# A nanobody against a DjlA N-terminal domain protein

The surface covered by this nanobody was mostly helical, with a little loop at its margins, and it mixed aromatic and aliphatic side chains with polar and charged ones. It belonged to a co-chaperone DjlA N-terminal domain-containing protein from Bacteroidota.

Target sequence: MSQINFKQAVYAAMVAVAGEDEEVTKQEQRRVDTVFDHFMKLGDKEKKGVMDIWKAKQKDEFTKFVVSELKAYPKPDQMEAYMRIAQYINYAKNEYNQSSNVKLENGVDKARIEITKYWDRANVIKEQLDFTAIEYNAFIQKK

Starting nanobody: QVQLVESGGGLVQPGRSLRLSCAASGYTLSRFELAWYRQAPGKQRELVASITVRGKTDYADSVKGRFTISRDNGKNTVYLQMNSLKPEDTAVYYCNVQYLDYWGQGTQVTVSS

Folding the sequences together gives this model.
Amino acid sequence: MSQINFKQAVYAAMVAVAGEDEEVTKQEQRRVDTVFDHFMKLGDKEKKGVMDIWKAKQKDEFTKFVVSELKAYPKPDQMEAYMRIAQYINYAKNEYNQSSNVKLENGVDKARIEITKYWDRANVIKEQLDFTAIEYNAFIQKK
Amino acid sequence: QVQLVESGGGLVQPGRSLRLSCAASGYTLSRFELAWYRQAPGKQRELVASITVRGKTDYADSVKGRFTISRDNGKNTVYLQMNSLKPEDTAVYYCNVQYLDYWGQGTQVTVSS
């Protein structure tokens, strides 16, 4: 039974990638909202609805919830949700790079470790969705 | 530090076969979908083949039936078997941990008489 609408499911997917353990920091929350609001709109009550579910579930349970909600939608919608996750991670990568004065060789190791954690979480979600890499690549080329 | 190293490219005649390998260090591939891309001169990089963690494969139409992607998690390696090569397959081939910004330097495949 679907508990949230599609835009809320996309928002939840970003939260699942951004959050560590039992919390989403104020900085992580701002980044999620910044990236999400650039592409989509949700009211504060709808966002709060997602965050209440996040707070009520363990991390693994929340990830399973997000996958379940997204799988209720057709492949193009699932791919759009994943594209928004990718955009979030790219935004985070760019923020990290802009805050560092270290050249890409050594300083980037720390940034790559953090960004790898985000991609690991994103891959847990993607692996359970109904599209392939070929389908996704074709999808993003038409956008 | 993550490194991906492609190998197995070369110059071959049309109709021949090559097997590409991509070995990873600094990163365990077993938890990720893996892919091969290729880029011909003056063209955009295109996705050629992918393989999921569970081993489900998918292929671009231009290579379906001729190319086979496989993985060996014990060797932390992904492979591309390329049969019945055509001049149109000439490109630099890259492996990629799907959706991550980890790319190797690529391996050149040239199919010419």

All structures and binding outcomes were computed, and none was measured experimentally. Numbering is sequential along each chain and follows no antibody scheme. Each variant was made from the template, meaning the best design up to that point.

## Leucine in place of Tyr99

Tyr99 lay in the binder's CDR3 and had no assignable contacts, because the starting design could not be placed reliably on the target. The mutation to leucine produced tighter predicted binding, and this variant became the template. Leu99 rested against the target's Tyr82, Ala86 and Trp119, with its backbone hydrogen-bonded to Asn90. The smaller, nonpolar side chain probably fitted this hydrophobic patch better.

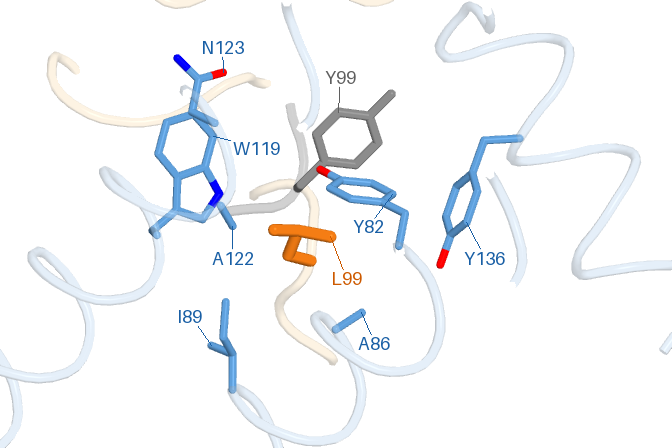
Leucine (orange, new) in place of Tyr99 (gray, old), with target residues in blue, including Tyr82, Ala86 and Trp119. Throughout, dashed lines are the polar contacts of just the one model drawn; the description keeps to bonds found in a majority of the models.

## Isoleucine in place of Val53

Val53, in CDR2, touched the target's Trp119. With isoleucine, predicted binding weakened sharply. No dependable pose remained, which suggested little room there for even one more carbon.

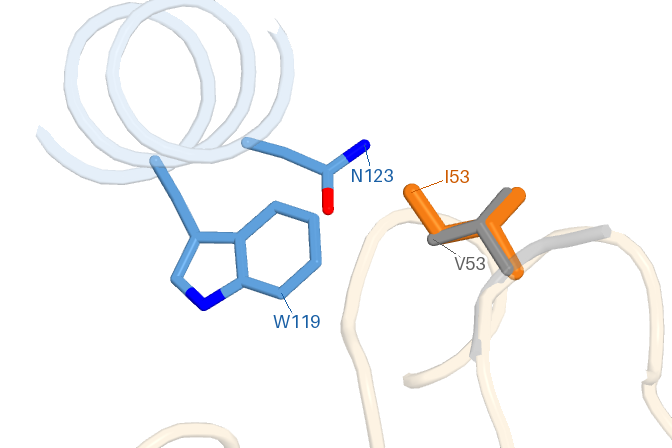
Isoleucine in place of Val53, laid onto the template's pose near target Trp119 and Asn123.

## Leucine in place of Tyr102

Tyr102 of CDR3 lay against the target's Lys93. In modelled binding, the leucine variant was badly impaired. It had no well-defined position on the target, perhaps because a flat ring supports the long lysine side chain better than a branched group does.

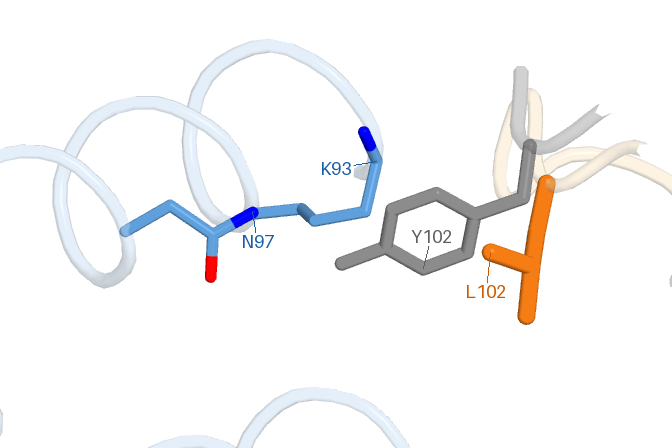
Leucine in place of Tyr102, superimposed on the template's pose beside target Lys93 and Asn97.

## Arginine in place of Gly26

Gly26, in CDR1, only grazed the target's Arg112. With arginine, the binder was predicted to rank above the template, and the mutation was kept. Arg26 formed a salt bridge with Asp109 in a target loop, a charge pairing unavailable to glycine and the likely source of the gain.

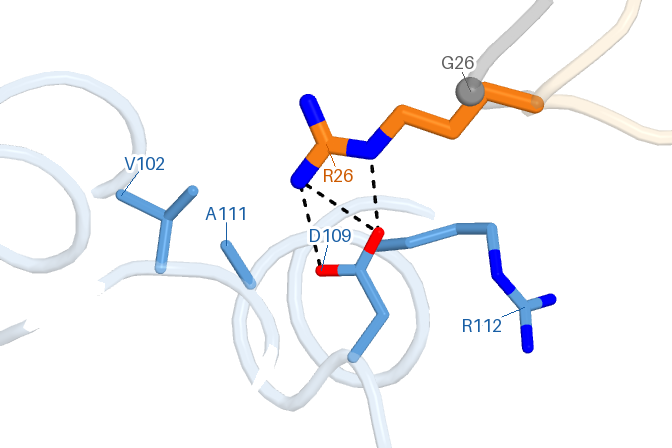
Arginine in place of Gly26, with target Asp109 and Arg112.

## Valine in place of Arg26

The binder's Arg26 was now paired with the target's Asp109. Carrying valine instead, the binder was expected to attach less firmly, so arginine stayed. Val26 merely brushed target Arg112, as glycine had, suggesting that this position needed reach and positive charge.

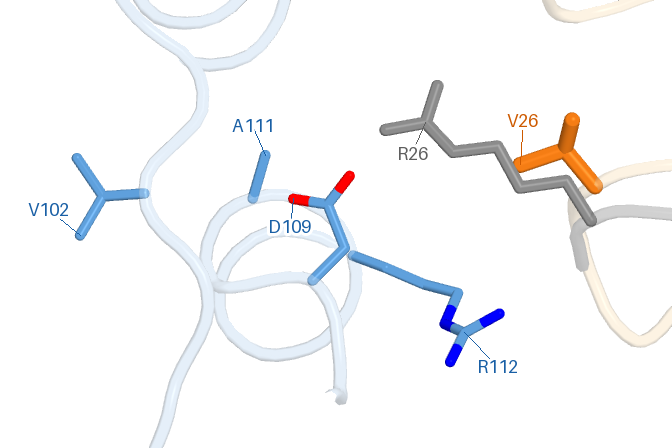
Valine in place of Arg26, with target Asp109 and Arg112.

## Proline in place of Asp101

Asp101 of CDR3 hydrogen-bonded through its backbone to the target's Asn90. Proline produced far weaker predicted binding, and no reliable pose emerged. It lacks an amide hydrogen and restricts the backbone, either of which could have disturbed the loop, although losing the aspartate side chain may also have mattered.

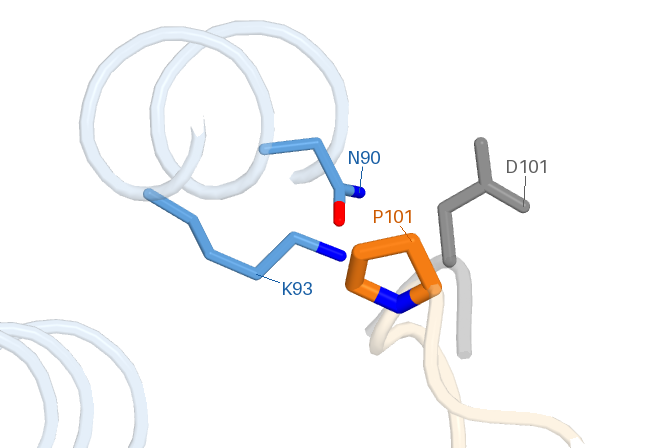
Proline in place of Asp101, laid onto the template's pose near target Asn90 and Lys93.

## Isoleucine in place of Leu99

The binder's Leu99 contacted target Tyr82, Ala86 and Trp119, and its backbone bonded to Asn90. With isoleucine, computed binding weakened. Ile99 kept those contacts and added target Ile89, while new hydrogen bonds linked binder Arg31 to target Trp119 and binder Asp58 to target Ile134. However, the binder lost its Arg26 salt bridge, along with the packing of Phe32 on target Thr116 and of Val53 on target Trp119. Branching nearer the backbone seemed to have shifted the whole interface.

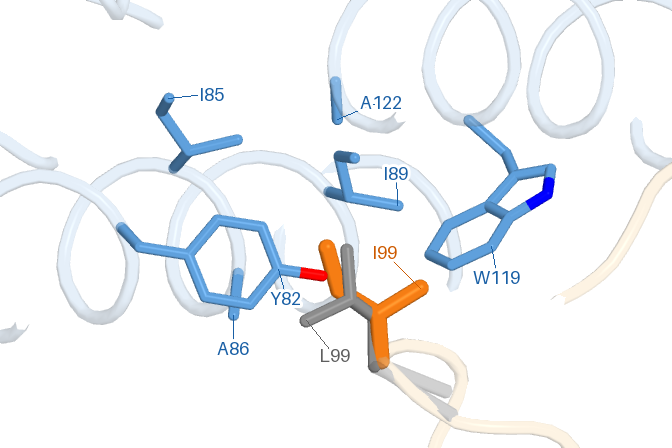
Isoleucine in place of Leu99, among target Tyr82, Ala86, Ile89 and Trp119.

## Tyrosine in place of Leu100

Leu100, in CDR3, leaned on the target's Ile115. With tyrosine, the binder ranked far below the template in predicted binding. The ring touched target Ile115 and Trp119, and binder Thr52 and Asp58 picked up target Glu127 and Thr132, respectively. Meanwhile CDR1 lost the Arg26 salt bridge and the contacts of Arg31 with target Thr116 and Phe32 with target Trp119. The larger ring probably fitted only at that loop's expense.

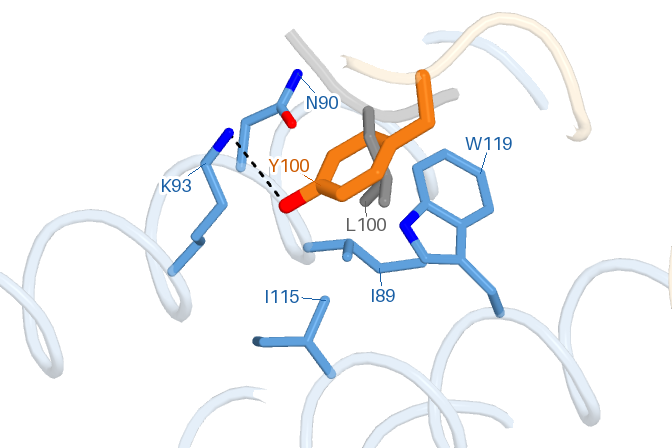
Tyrosine in place of Leu100, near target Ile115 and Trp119.

## Isoleucine in place of Leu100

The template still had Leu100 against the target's Ile115. Carrying isoleucine there, the binder was expected to attach much less firmly. Its placement became uncertain, and since the two residues are isomers, shape appeared to matter beyond hydrophobicity alone.

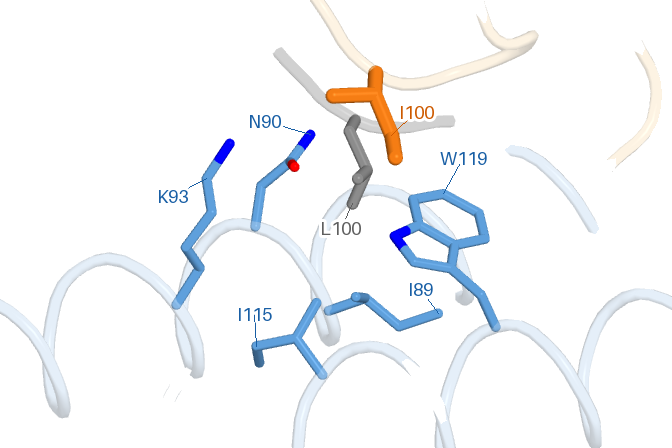
Isoleucine in place of Leu100, with target Ile89, Ile115 and Trp119.

## Arginine in place of Leu99

The binder's Leu99 occupied the patch formed by target Tyr82, Ala86 and Trp119. Arginine produced much weaker modelled binding, with no convincing pose. Burying a long, charged side chain among those residues was presumably too costly.

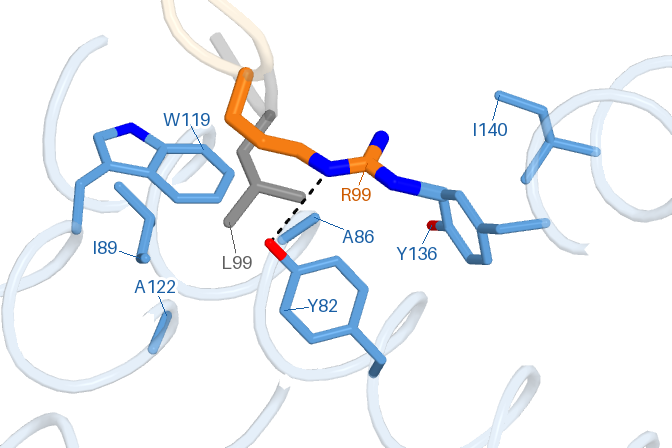
Arginine in place of Leu99, among target Tyr82, Ala86 and Trp119.

## Glutamine in place of Asp101

The binder's Asp101 met the target through its backbone bond to Asn90. With glutamine, predicted binding fell steeply, and the binder could not be positioned reliably. Glutamine can make the same backbone bond, so the contacts did not explain this. Together with the proline result, it hinted that aspartate itself mattered, perhaps for its charge or for the loop's shape.

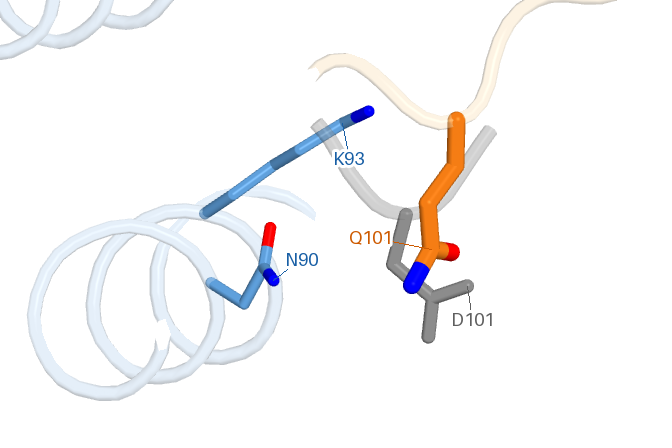
Glutamine in place of Asp101, beside target Asn90 and Lys93.

## Glutamate in place of Asp58

Asp58, in CDR2, touched the target's Ile134. In computed binding, the glutamate variant was improved, and it became the template. Glu58 lay against target Thr132 and Ala133 and hydrogen-bonded to the backbone of Ala133 and Ile134. The extra methylene probably brought the carboxylate within reach of amide groups at the start of that helix.

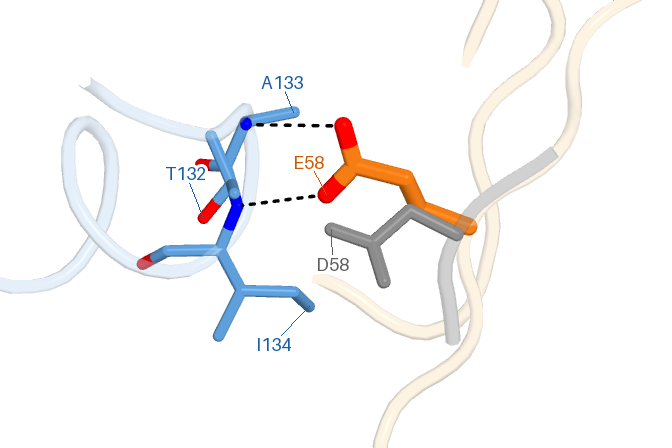
Glutamate in place of Asp58, with target Thr132, Ala133 and Ile134.

## Asparagine in place of Glu33

Glu33 of CDR1 contacted the target's Trp119 and formed a salt bridge with its Lys126. With asparagine, the design was predicted to outrank the template as a binder, and it was carried forward. Asn33 kept the tryptophan contact and exchanged the salt bridge for a hydrogen bond to target Asn123. Binder Arg54 also settled against target Glu127, and Leu99 against target Ile89, so the shorter, neutral side chain may have allowed a closer fit.

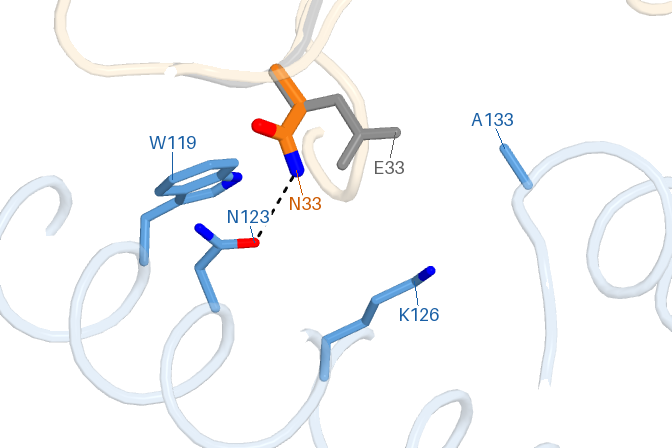
Asparagine in place of Glu33, near target Trp119, Asn123 and Lys126.

## Glycine in place of Glu58

The binder's Glu58 engaged the target from Thr132 to Ile134. Carrying glycine, the binder was expected to attach far less firmly. No trustworthy pose remained, consistent with the carboxylate anchoring this edge, though added flexibility could have contributed.

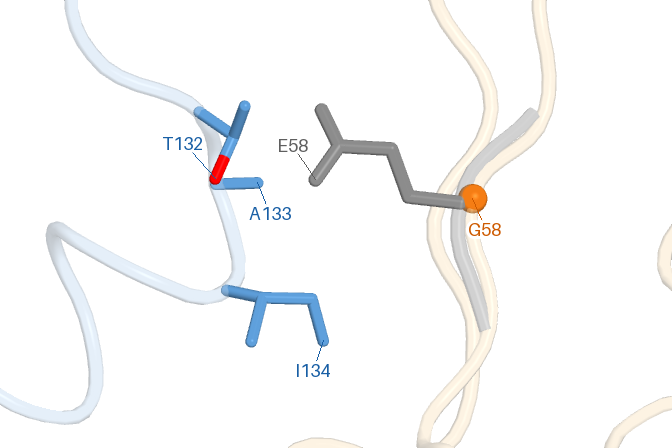
Glycine in place of Glu58, superimposed on the template's pose by target Thr132, Ala133 and Ile134.

## Lysine in place of Arg31

Arg31, in CDR1, rested on the target's Thr116 and formed a salt bridge with its Asp120. Lysine left predicted binding about the same, and the template kept arginine. Lys31 still touched Thr116, but the salt bridge disappeared, as did the contact between binder Leu99 and target Ile89. Neither seemed essential.

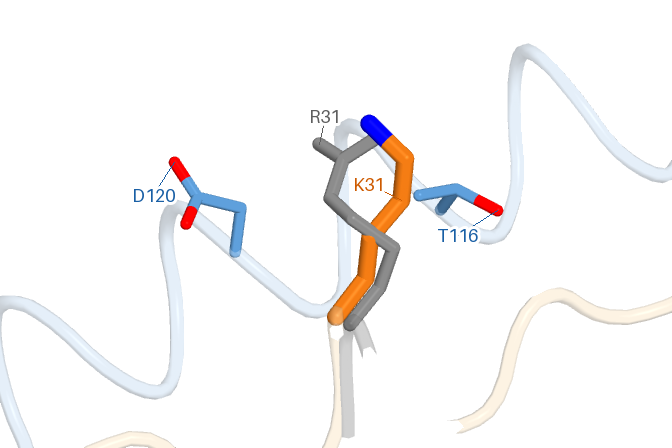
Lysine in place of Arg31, with target Thr116 and Asp120.

## Proline in place of Asp101, on a later template

With Glu58 and Asn33 now in the binder, Asp101 still made its backbone bond to target Asn90. With proline, modelled binding weakened greatly, again leaving no reliable pose. The gains elsewhere apparently could not compensate for replacing this aspartate.

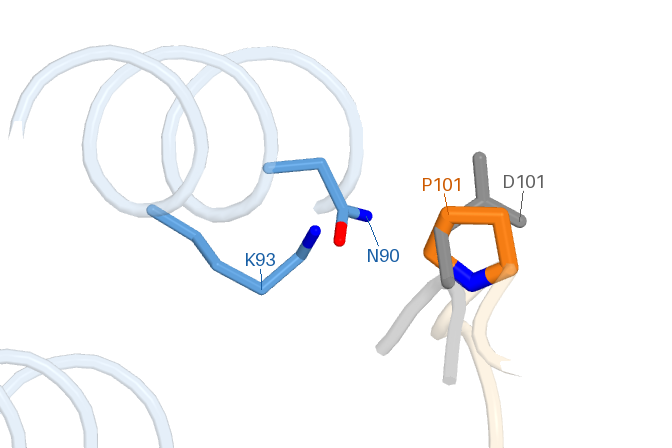
Proline in place of Asp101, laid onto the later template's pose near target Asn90 and Lys93.

## The best design and what the target wants

The best design carried Arg26, Asn33, Glu58 and Leu99. It was predicted to bind far better than the start, through a confidently modelled interface.

Final nanobody: QVQLVESGGGLVQPGRSLRLSCAASRYTLSRFNLAWYRQAPGKQRELVASITVRGKTEYADSVKGRFTISRDNGKNTVYLQMNSLKPEDTAVYYCNVQLLDYWGQGTQVTVSS

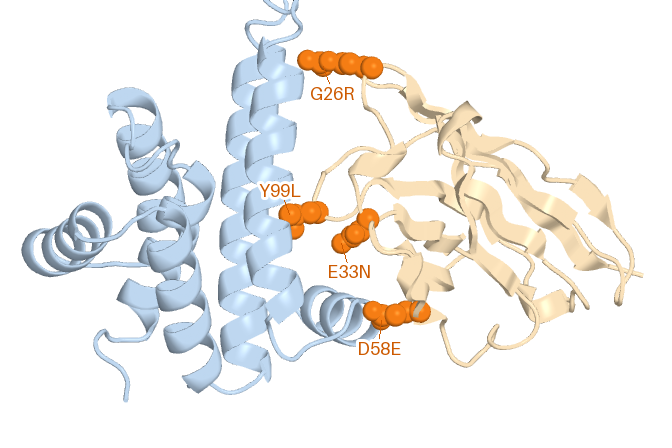
The whole final complex, with the target pale blue, the binder pale orange and the side chains that differ from the start as orange spheres.

The modelled interface centred on the target's Trp119, surrounded by binder Phe32, Asn33, Val53, Leu99 and Leu100. Here the predictions favored closely fitting aliphatic side chains, leucine at 99 and 100 and valine at 53, along with a small neutral amide at 33. Framework residues Arg45 and Leu47 also touched the target but were never varied.

Around that core, the predictions favored side chains long enough to reach their partners: arginine at 26 for target Asp109, and glutamate at 58 for the backbone of target Ala133 and Ile134. They also favored keeping the binder's Asp101 and aromatic Tyr102, while position 31 accepted either arginine or lysine. They argued against extra bulk, altered branching or charge in the hydrophobic core, against proline or glutamine at 101, and against short side chains at 26 and 58.